# Side-chain preferences of a minibinder against a Bacillaceae SCP2 domain-containing protein

The starting design is a 64-residue minibinder that lays two helices against a largely helical surface of its target, an SCP2 domain-containing protein from Bacillaceae.

Target sequence: MRESIELFANEVGGKAHILQLIKKLDLCLKLESEKEEVYLVFKGGRVELLTSNLNSQFQITIKGSEASIAGLLKGEFKLRQGLRWGYYTVEDGPFRDLLVLESIFYLARPLSA

Starting binder sequence: SRRRREFREVARYLIGYAIKVSRRGLAPPANVRALLDHILDETLEAGEPELVARTREVTRELLG

Backbone model:
Amino acid sequence: MRESIELFANEVGGKAHILQLIKKLDLCLKLESEKEEVYLVFKGGRVELLTSNLNSQFQITIKGSEASIAGLLKGEFKLRQGLRWGYYTVEDGPFRDLLVLESIFYLARPLSA
Amino acid sequence: SRRRREFREVARYLIGYAIKVSRRGLAPPANVRALLDHILDETLEAGEPELVARTREVTRELLG
Repeated sequence: MRESIELFANEVGGKAHILQLIKKLDLCLKLESEKEEVYLVFKGGRVELLTSNLNSQFQITIKGSEASIAGLLKGEFKLRQGLRWGYYTVEDGPFRDLLVLESIFYLARPLSA
Repeated sequence: SRRRREFREVARYLIGYAIKVSRRGLAPPANVRALLDHILDETLEAGEPELVARTREVTRELLG
């Protein structure tokens, strides 16, 4: 899971078109597996990885296996497809923000040359 | 419904974003196509024919 998060952060940081889309987000995303929980904080056009959220103010929780969350972060499938297939659950969160996250994760996938 | 309204708002935002990214040269054509293909798929699945038509129009205008 951590390796996939690092890959996502690297892809996002190098793609100006995704950074502009991230600017619309102001949220904390909790990613929870059987092994660990981590937080992606989208604020100020930046994404940061945290291992704890001192204020516990997260708007969206995605809970699933490490493999399913890794696939989502790599853009191997769309967020709502994984939800329909039962790969993970999505708790809380405005539907608008969920749609934007879906686009970001899917578009951050590496494109072949 | 409220979810359909929110979907329309996000879809319109993404279309405008694709135009901005393309015209400002912020991404290669392949990335712009990926964004527009994503929007097309989502608007087709949601049953939003006006947004489908707009997405196809923008794709043709920007990518030929």

The binder's first helix makes mostly packing contacts. Near its beginning, Arg3 rests on target Phe95, Phe7 on target Leu99, and Val10 on target Arg96, Leu99 and Val100. Further along, Tyr13 lies against target Leu21 and Lys24, Leu14 against target Leu21, Tyr17 against target His17 and Gln20, and Val21 against target His17.

The binder's second helix presents a more polar face. Asn31 touches target His17, Leu35 meets target Leu107, and His38 hydrogen-bonds to target Lys78 and Ser103 while leaning on target Tyr106. Binder Asp41, Glu42 and Glu45 form salt bridges with a basic patch made of target Lys78, Arg80 and Arg84.

Each step below compares a variant with the baseline, meaning the best design up to that point. All structures and outcomes are computed predictions, and none has been measured in the laboratory.

## The first helix near target Phe95 and Leu99

The first step replaces binder Phe7 with tyrosine, and the Phe7→Tyr variant is predicted to lose affinity for the target. Both rings lie against target Leu99, and the added hydroxyl finds no hydrogen-bonding partner on the target. A polar group beside a leucine may give up some of its hydration for nothing in return, which would account for the loss. Phe7 is retained.

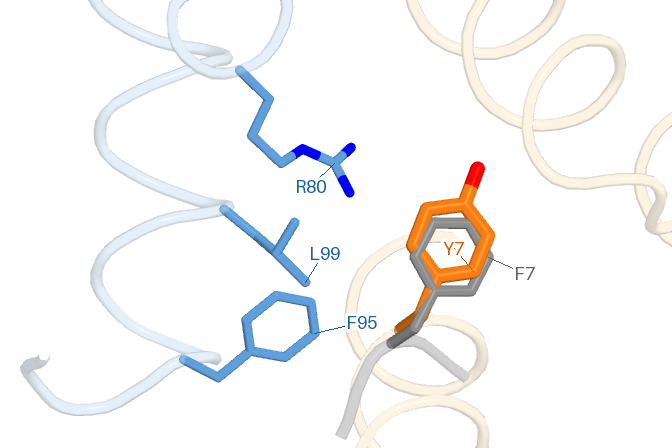
Binder Phe7→Tyr, with the old side chain in gray, the new one in orange, and target Arg80, Phe95 and Leu99 in blue. Only one of the repeated predictions is pictured each time, with dashes for its possible hydrogen bonds; only those that persist from model to model count as bonds in the text.

Should the binder carry Arg3→Glu, its affinity is expected to fall. Glutamate still touches target Phe95, so the contacts alone do not explain the decline. The replacement does shorten the side chain and reverse its charge, and an aromatic face generally suits a guanidinium group better than a carboxylate. The baseline is unchanged.

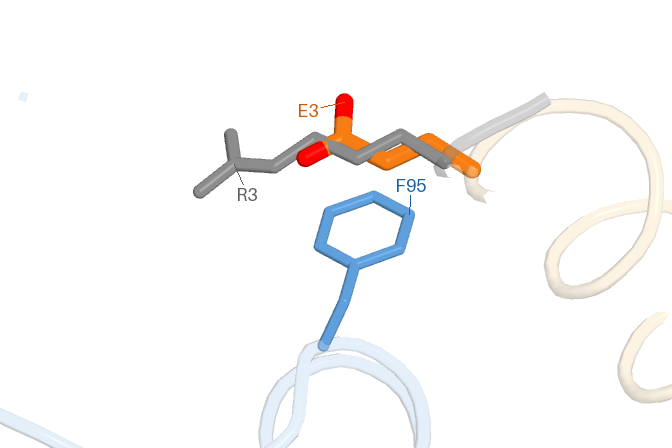
Binder Arg3→Glu beside target Phe95.

Arg3→Tyr is best read as a large downgrade to predicted binding. Whereas arginine rests on target Phe95, the tyrosine variant cannot be placed on the target with confidence. There are therefore no reliable new contacts from which to explain the size of the loss, and the replacement is dropped.

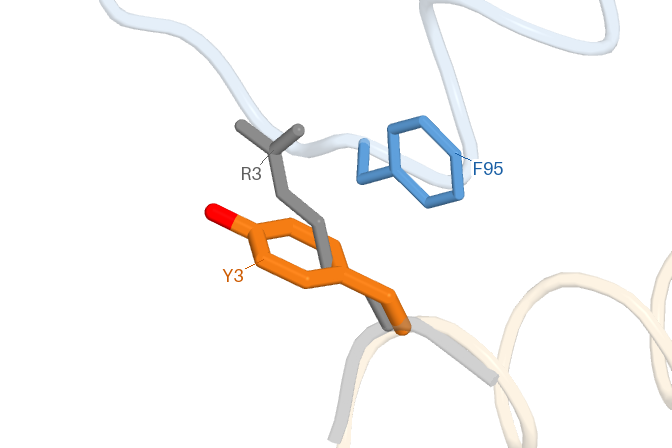
Binder Arg3→Tyr, shown with target Phe95.

When Arg3→Phe is applied together with Asn31→Val on the second helix, binding is predicted to weaken. Phe3 keeps the contact with target Phe95, Val31 keeps target His17 and adds target Leu111, and binder Leu14 now reaches target Ser103. More packing evidently does not guarantee a better design. Neither replacement is examined alone, so the loss cannot be assigned to one of them, and both are set aside.

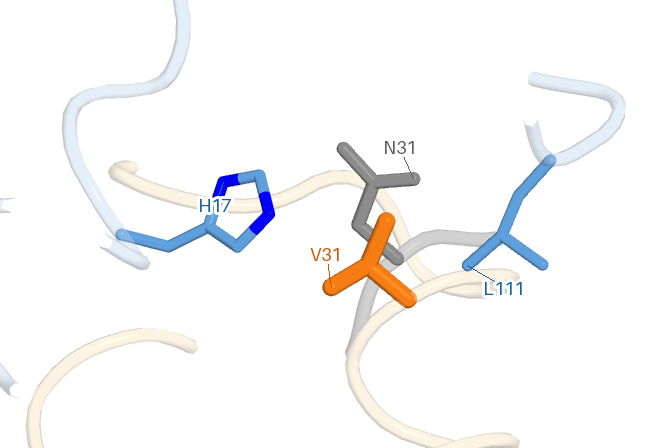
Binder Asn31→Val with target His17 and Leu111.

The Arg3→Met variant is predicted to lose affinity. Methionine preserves the contact with target Phe95, and binder His38 gains one with target Leu107. Because methionine is long and flexible but uncharged, the result suggests that the charged end of arginine contributes something beyond simple packing. This reading also fits the acidic and aromatic replacements, and Arg3 stays.

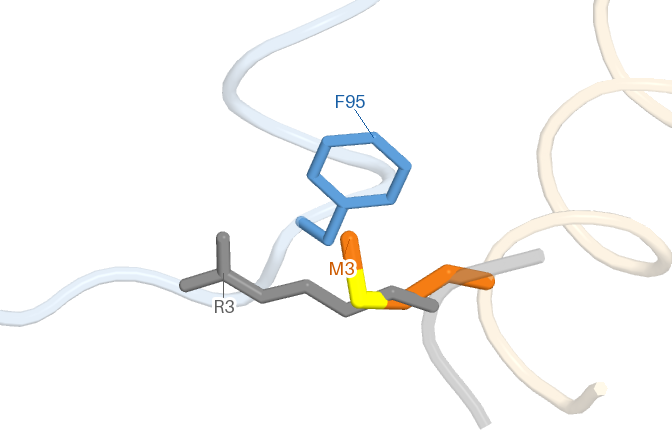
Binder Arg3→Met next to target Phe95.

## The middle of the first helix and target Leu21

Should the binder carry Tyr13→Phe, its computed affinity holds about steady. The ring lies on target Leu21 and Lys24 with or without its hydroxyl, while binder Asn31 and Ala34 pick up contacts with target Leu111. The hydroxyl appears dispensable in this setting, but removing it offers no clear advantage, so the starting design remains the baseline.

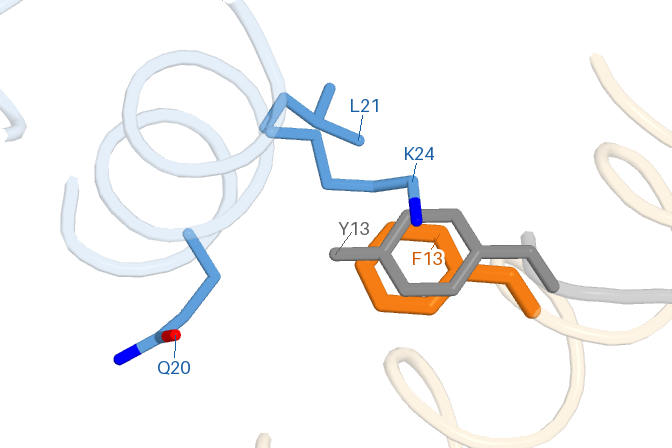
Binder Tyr13→Phe with target Gln20, Leu21 and Lys24.

Leu14→Glu amounts to a large upgrade to predicted binding. Leucine touches only target Leu21, whereas glutamate keeps that contact and adds a hydrogen bond to target Ser103. Binder Tyr13 also gains a hydrogen bond to the backbone of target Gln20.

The likely explanation is that this site has a mixed character. The methylene groups of glutamate can lie against the target leucine while its carboxylate accepts a hydrogen bond from the serine hydroxyl, which a purely hydrocarbon side chain cannot do. Glu14 is carried forward in the new baseline.

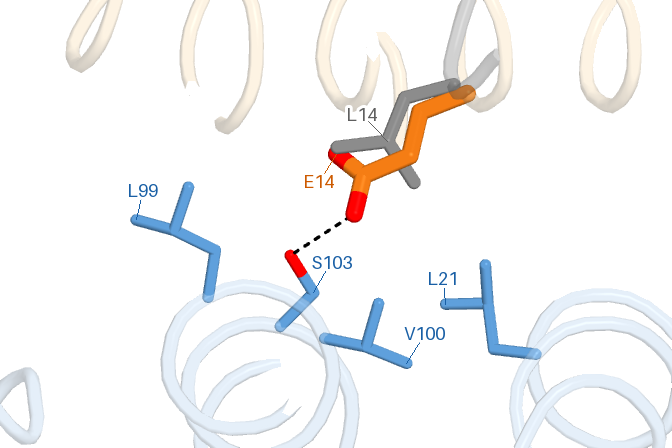
Binder Leu14→Glu among target Leu21, Leu99, Val100 and Ser103.

## The second helix from target His17 to Lys78

When Asn31→Asp is applied, modelled binding stays essentially unchanged. Aspartate is close to asparagine in shape and likewise rests on target His17. Relative to the baseline, binder Val21 gains a contact with that histidine, while binder Tyr13 and Tyr17 lose hydrogen bonds to the backbone of target Gln20. The replacement is not kept, although it hints that the Tyr13 bond is not the main source of the preceding gain.

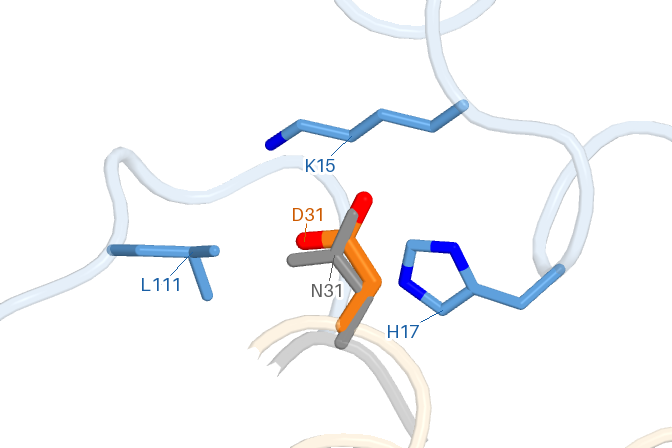
Binder Asn31→Asp with target Lys15, His17 and Leu111.

The variant combining Asn31→Gln and Glu42→Asn is predicted to gain affinity. Glutamine, one methylene longer than asparagine, hydrogen-bonds to target His17 and packs against both it and target Leu111. At binder position 42, glutamate forms salt bridges with target Lys78 and Arg80 but also lies near the like-charged target Glu102. Asparagine trades those bridges for hydrogen bonds to target Lys78 and Glu102. In addition, the backbone of binder His38 gains a hydrogen bond to target Lys78, and binder Tyr13 loses its bond to the target Gln20 backbone.

A neutral amide can both donate and accept hydrogen bonds, so it plausibly suits a patch bearing both charges. The longer reach at position 31 could matter as much, however, and this step does not separate the two. Both replacements enter the baseline.

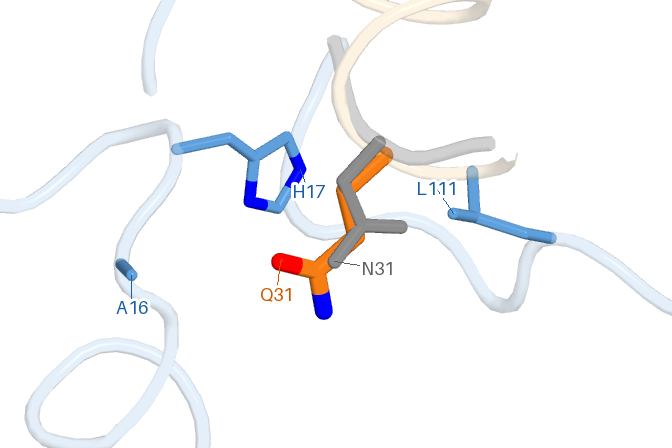
Binder Asn31→Gln with target Ala16, His17 and Leu111.

Should the binder carry His38→Trp, its affinity is predicted to fall. In the baseline, histidine packs against target Lys78, Ser103, Tyr106 and Leu107 and hydrogen-bonds to the lysine and the serine. Tryptophan keeps the packing and the serine bond and also touches target Glu102, but it no longer hydrogen-bonds to target Lys78. Neighbouring binder Asn42 loses its bonds to target Lys78 and Glu102 as well.

The bulky indole seems to disturb this polar network, and gains elsewhere, including a salt bridge from binder Asp41 to target Lys78, do not compensate. His38 is retained.

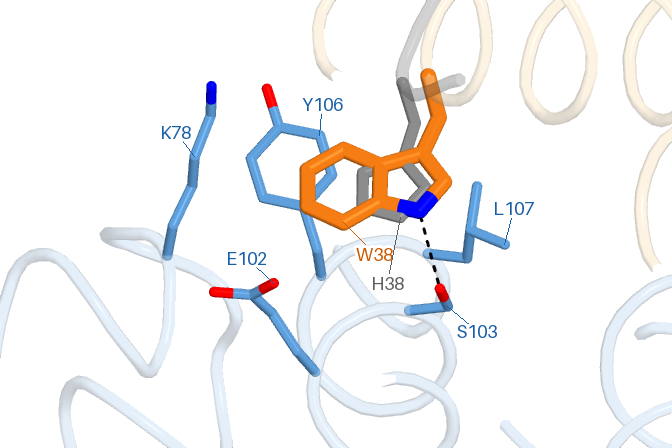
Binder His38→Trp among target Lys78, Glu102, Ser103, Tyr106 and Leu107.

The pairing of Arg3→Met with His38→Met counts as a downgrade to predicted binding. Met3 still touches target Phe95. Met38 lies against target Ser103, Tyr106 and Leu107 but makes none of the hydrogen bonds of histidine. Binder Gln31 and Asn42 lose their bonds to target His17 and Glu102, respectively, although new contacts appear, among them a salt bridge from binder Glu45 to target Lys78. Since Arg3→Met is unfavorable alone on an earlier baseline, the share owed to Met38 is uncertain. Neither is adopted.

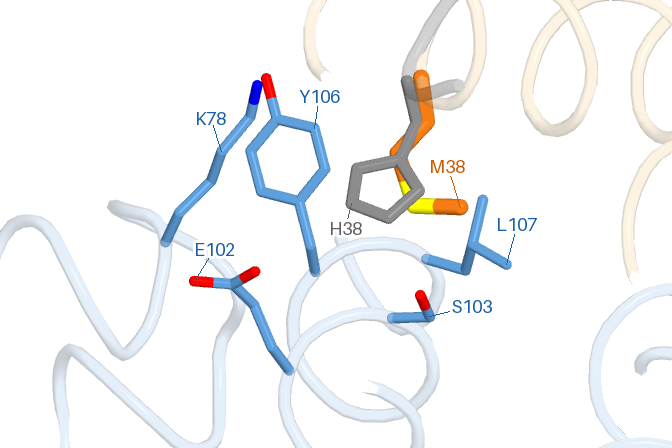
Binder His38→Met with target Lys78, Glu102, Ser103, Tyr106 and Leu107.

When Tyr13→Met and His38→Tyr are applied together, binding is expected to remain about the same. Met13 keeps target Lys24 but leaves target Leu21. Tyr38 packs against the same residues as histidine and hydrogen-bonds to both the side chain and backbone of target Ser103, while giving up the bonds to target Lys78. On the first helix, binder Tyr17 exchanges contacts with target Ala16 and His17 for ones with target Leu21 and Lys24. The replacements may each be neutral or may offset one another, and the baseline keeps Tyr13 and His38.

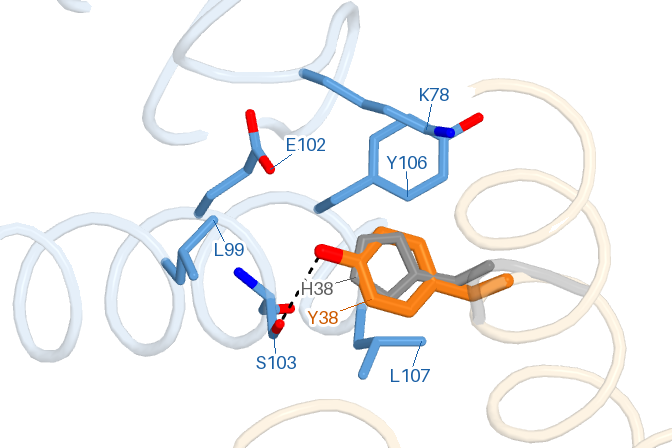
Binder His38→Tyr with target Lys78, Ser103, Tyr106, Leu107 and their neighbours.

## The first helix against target His17 and Gln20

The Tyr17→Ile variant is predicted to gain affinity. Tyrosine hydrogen-bonds to the backbone of target Ala16 and Gln20 and lies against target His17 and Gln20. Isoleucine forfeits the hydrogen bonds, keeps the packing and extends it to target Leu21. Around it, binder Tyr13 bonds to the backbone of target Gln20, binder Lys20 bonds to the same glutamine, and binder Val21 reaches target Ala16. Binder Tyr13 meanwhile leaves target Leu21, and binder Gln31 and Ala34 leave target Leu111.

A compact, branched side chain may fit this stretch of target helix better than a long aromatic one, while letting its neighbours supply the hydrogen bonds. Ile17 joins the baseline.

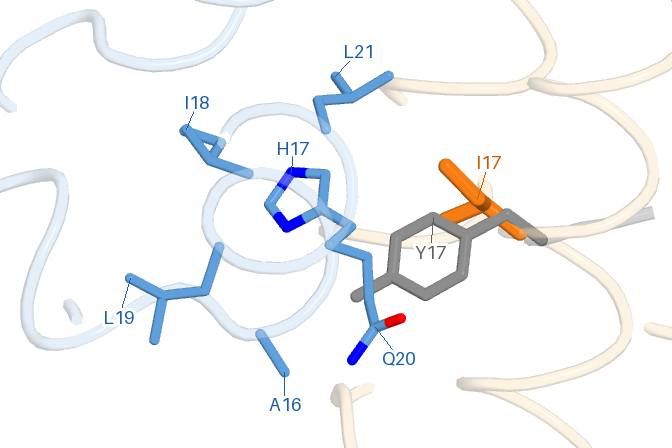
Binder Tyr17→Ile against the target segment from Ala16 to Leu21.

## The margins of the interface

Should the binder carry Glu45→Gln, its affinity is expected to hold steady. The salt bridge with target Arg84 gives way to a glancing contact, while binder Asp41 gains a salt bridge with target Lys78. Either the new pair makes up for the old, or the original bridge contributes little, as is common for charges near solvent. Glu45 remains.

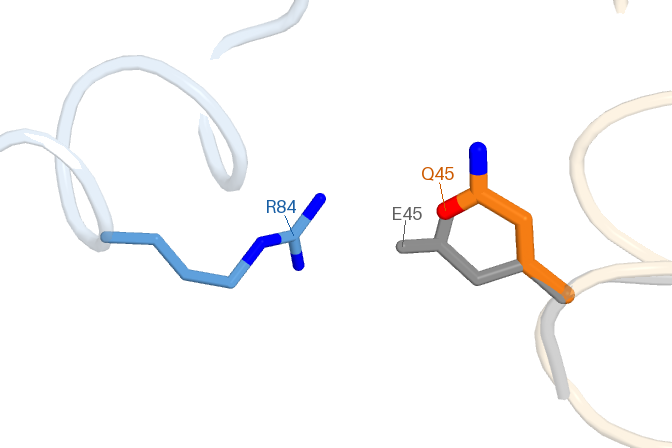
Binder Glu45→Gln beside target Arg84.

Lys20→Met can be regarded as neutral for predicted binding. The binder lysine hydrogen-bonds to target Gln20, whereas methionine simply rests against it. The two kinds of contact appear to be of similar value here, and the baseline keeps its lysine.

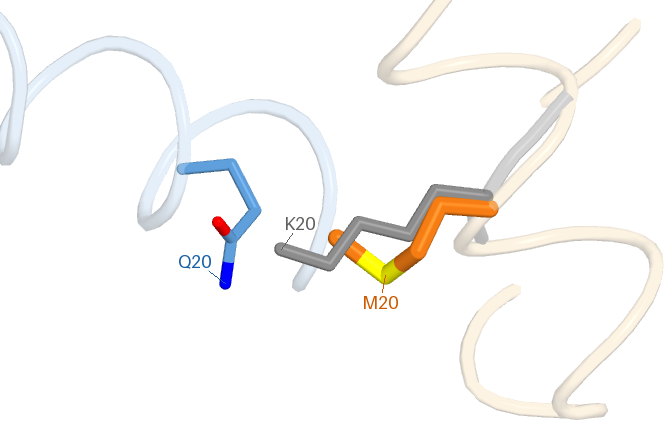
Binder Lys20→Met beside target Gln20.

When Glu9→Leu and Leu26→Tyr are applied together, modelled binding persists at about the same strength. Binder position 9, on the first helix, only grazes target Arg96 with either side chain, and position 26, in a loop, is equally marginal against target Ala16. Binder Ile17 and Val21 lose contacts with target His17 and Ala16, respectively, at no evident net cost. Both replaced positions seem too peripheral for these changes to matter, and neither change is kept.

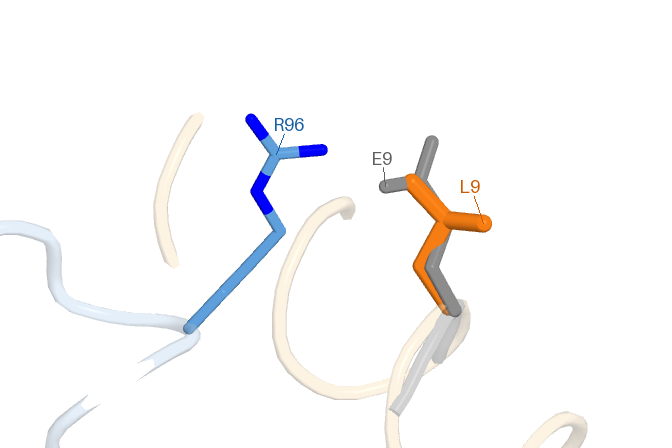
Binder Glu9→Leu near target Arg96.

## The interface as a whole

The best design in the series carries Leu14→Glu, Tyr17→Ile, Asn31→Gln and Glu42→Asn. It is predicted to bind far better than the starting design, and its interface is modelled with confidence.

Final binder sequence: SRRRREFREVARYEIGIAIKVSRRGLAPPAQVRALLDHILDNTLEAGEPELVARTREVTRELLG

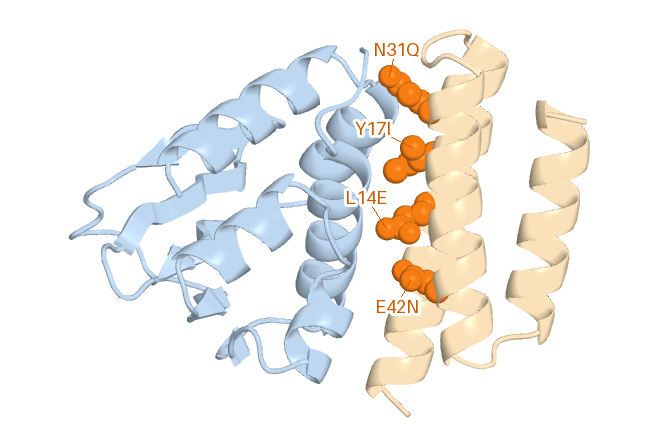
The final complex, with the target in pale blue, the binder in pale orange, and the side chains that differ from the start as orange spheres.

Along the binder's first helix, the predictions favor arginine at position 3 against target Phe95 and phenylalanine at position 7 against target Leu99. The clearest gain comes from glutamate at position 14, which both packs against target Leu21 and hydrogen-bonds to target Ser103. At position 17, compact and hydrophobic isoleucine is preferred to tyrosine. Binder Val10 and Leu35 provide further nonpolar packing, although neither is varied here.

Along the second helix, the predictions favor a hydrogen-bonding ring of moderate size at position 38, namely histidine, with tyrosine a possible alternative. They also favor the combination of glutamine at position 31, reaching target His17, and asparagine at position 42, between target Lys78 and Glu102. The replacements examined at binder positions 9, 13, 20, 26 and 45 make little difference.

The predictions argue against acidic, aromatic or methionine side chains at binder position 3, tyrosine above all, and against an added hydroxyl at position 7 or tryptophan at position 38. Methionine at position 38 and valine at position 31 remain doubtful, since each appears only in an unfavorable pair. Overall, this target appears to favor close packing joined to well-placed hydrogen bonds over added bulk or hydrophobicity alone.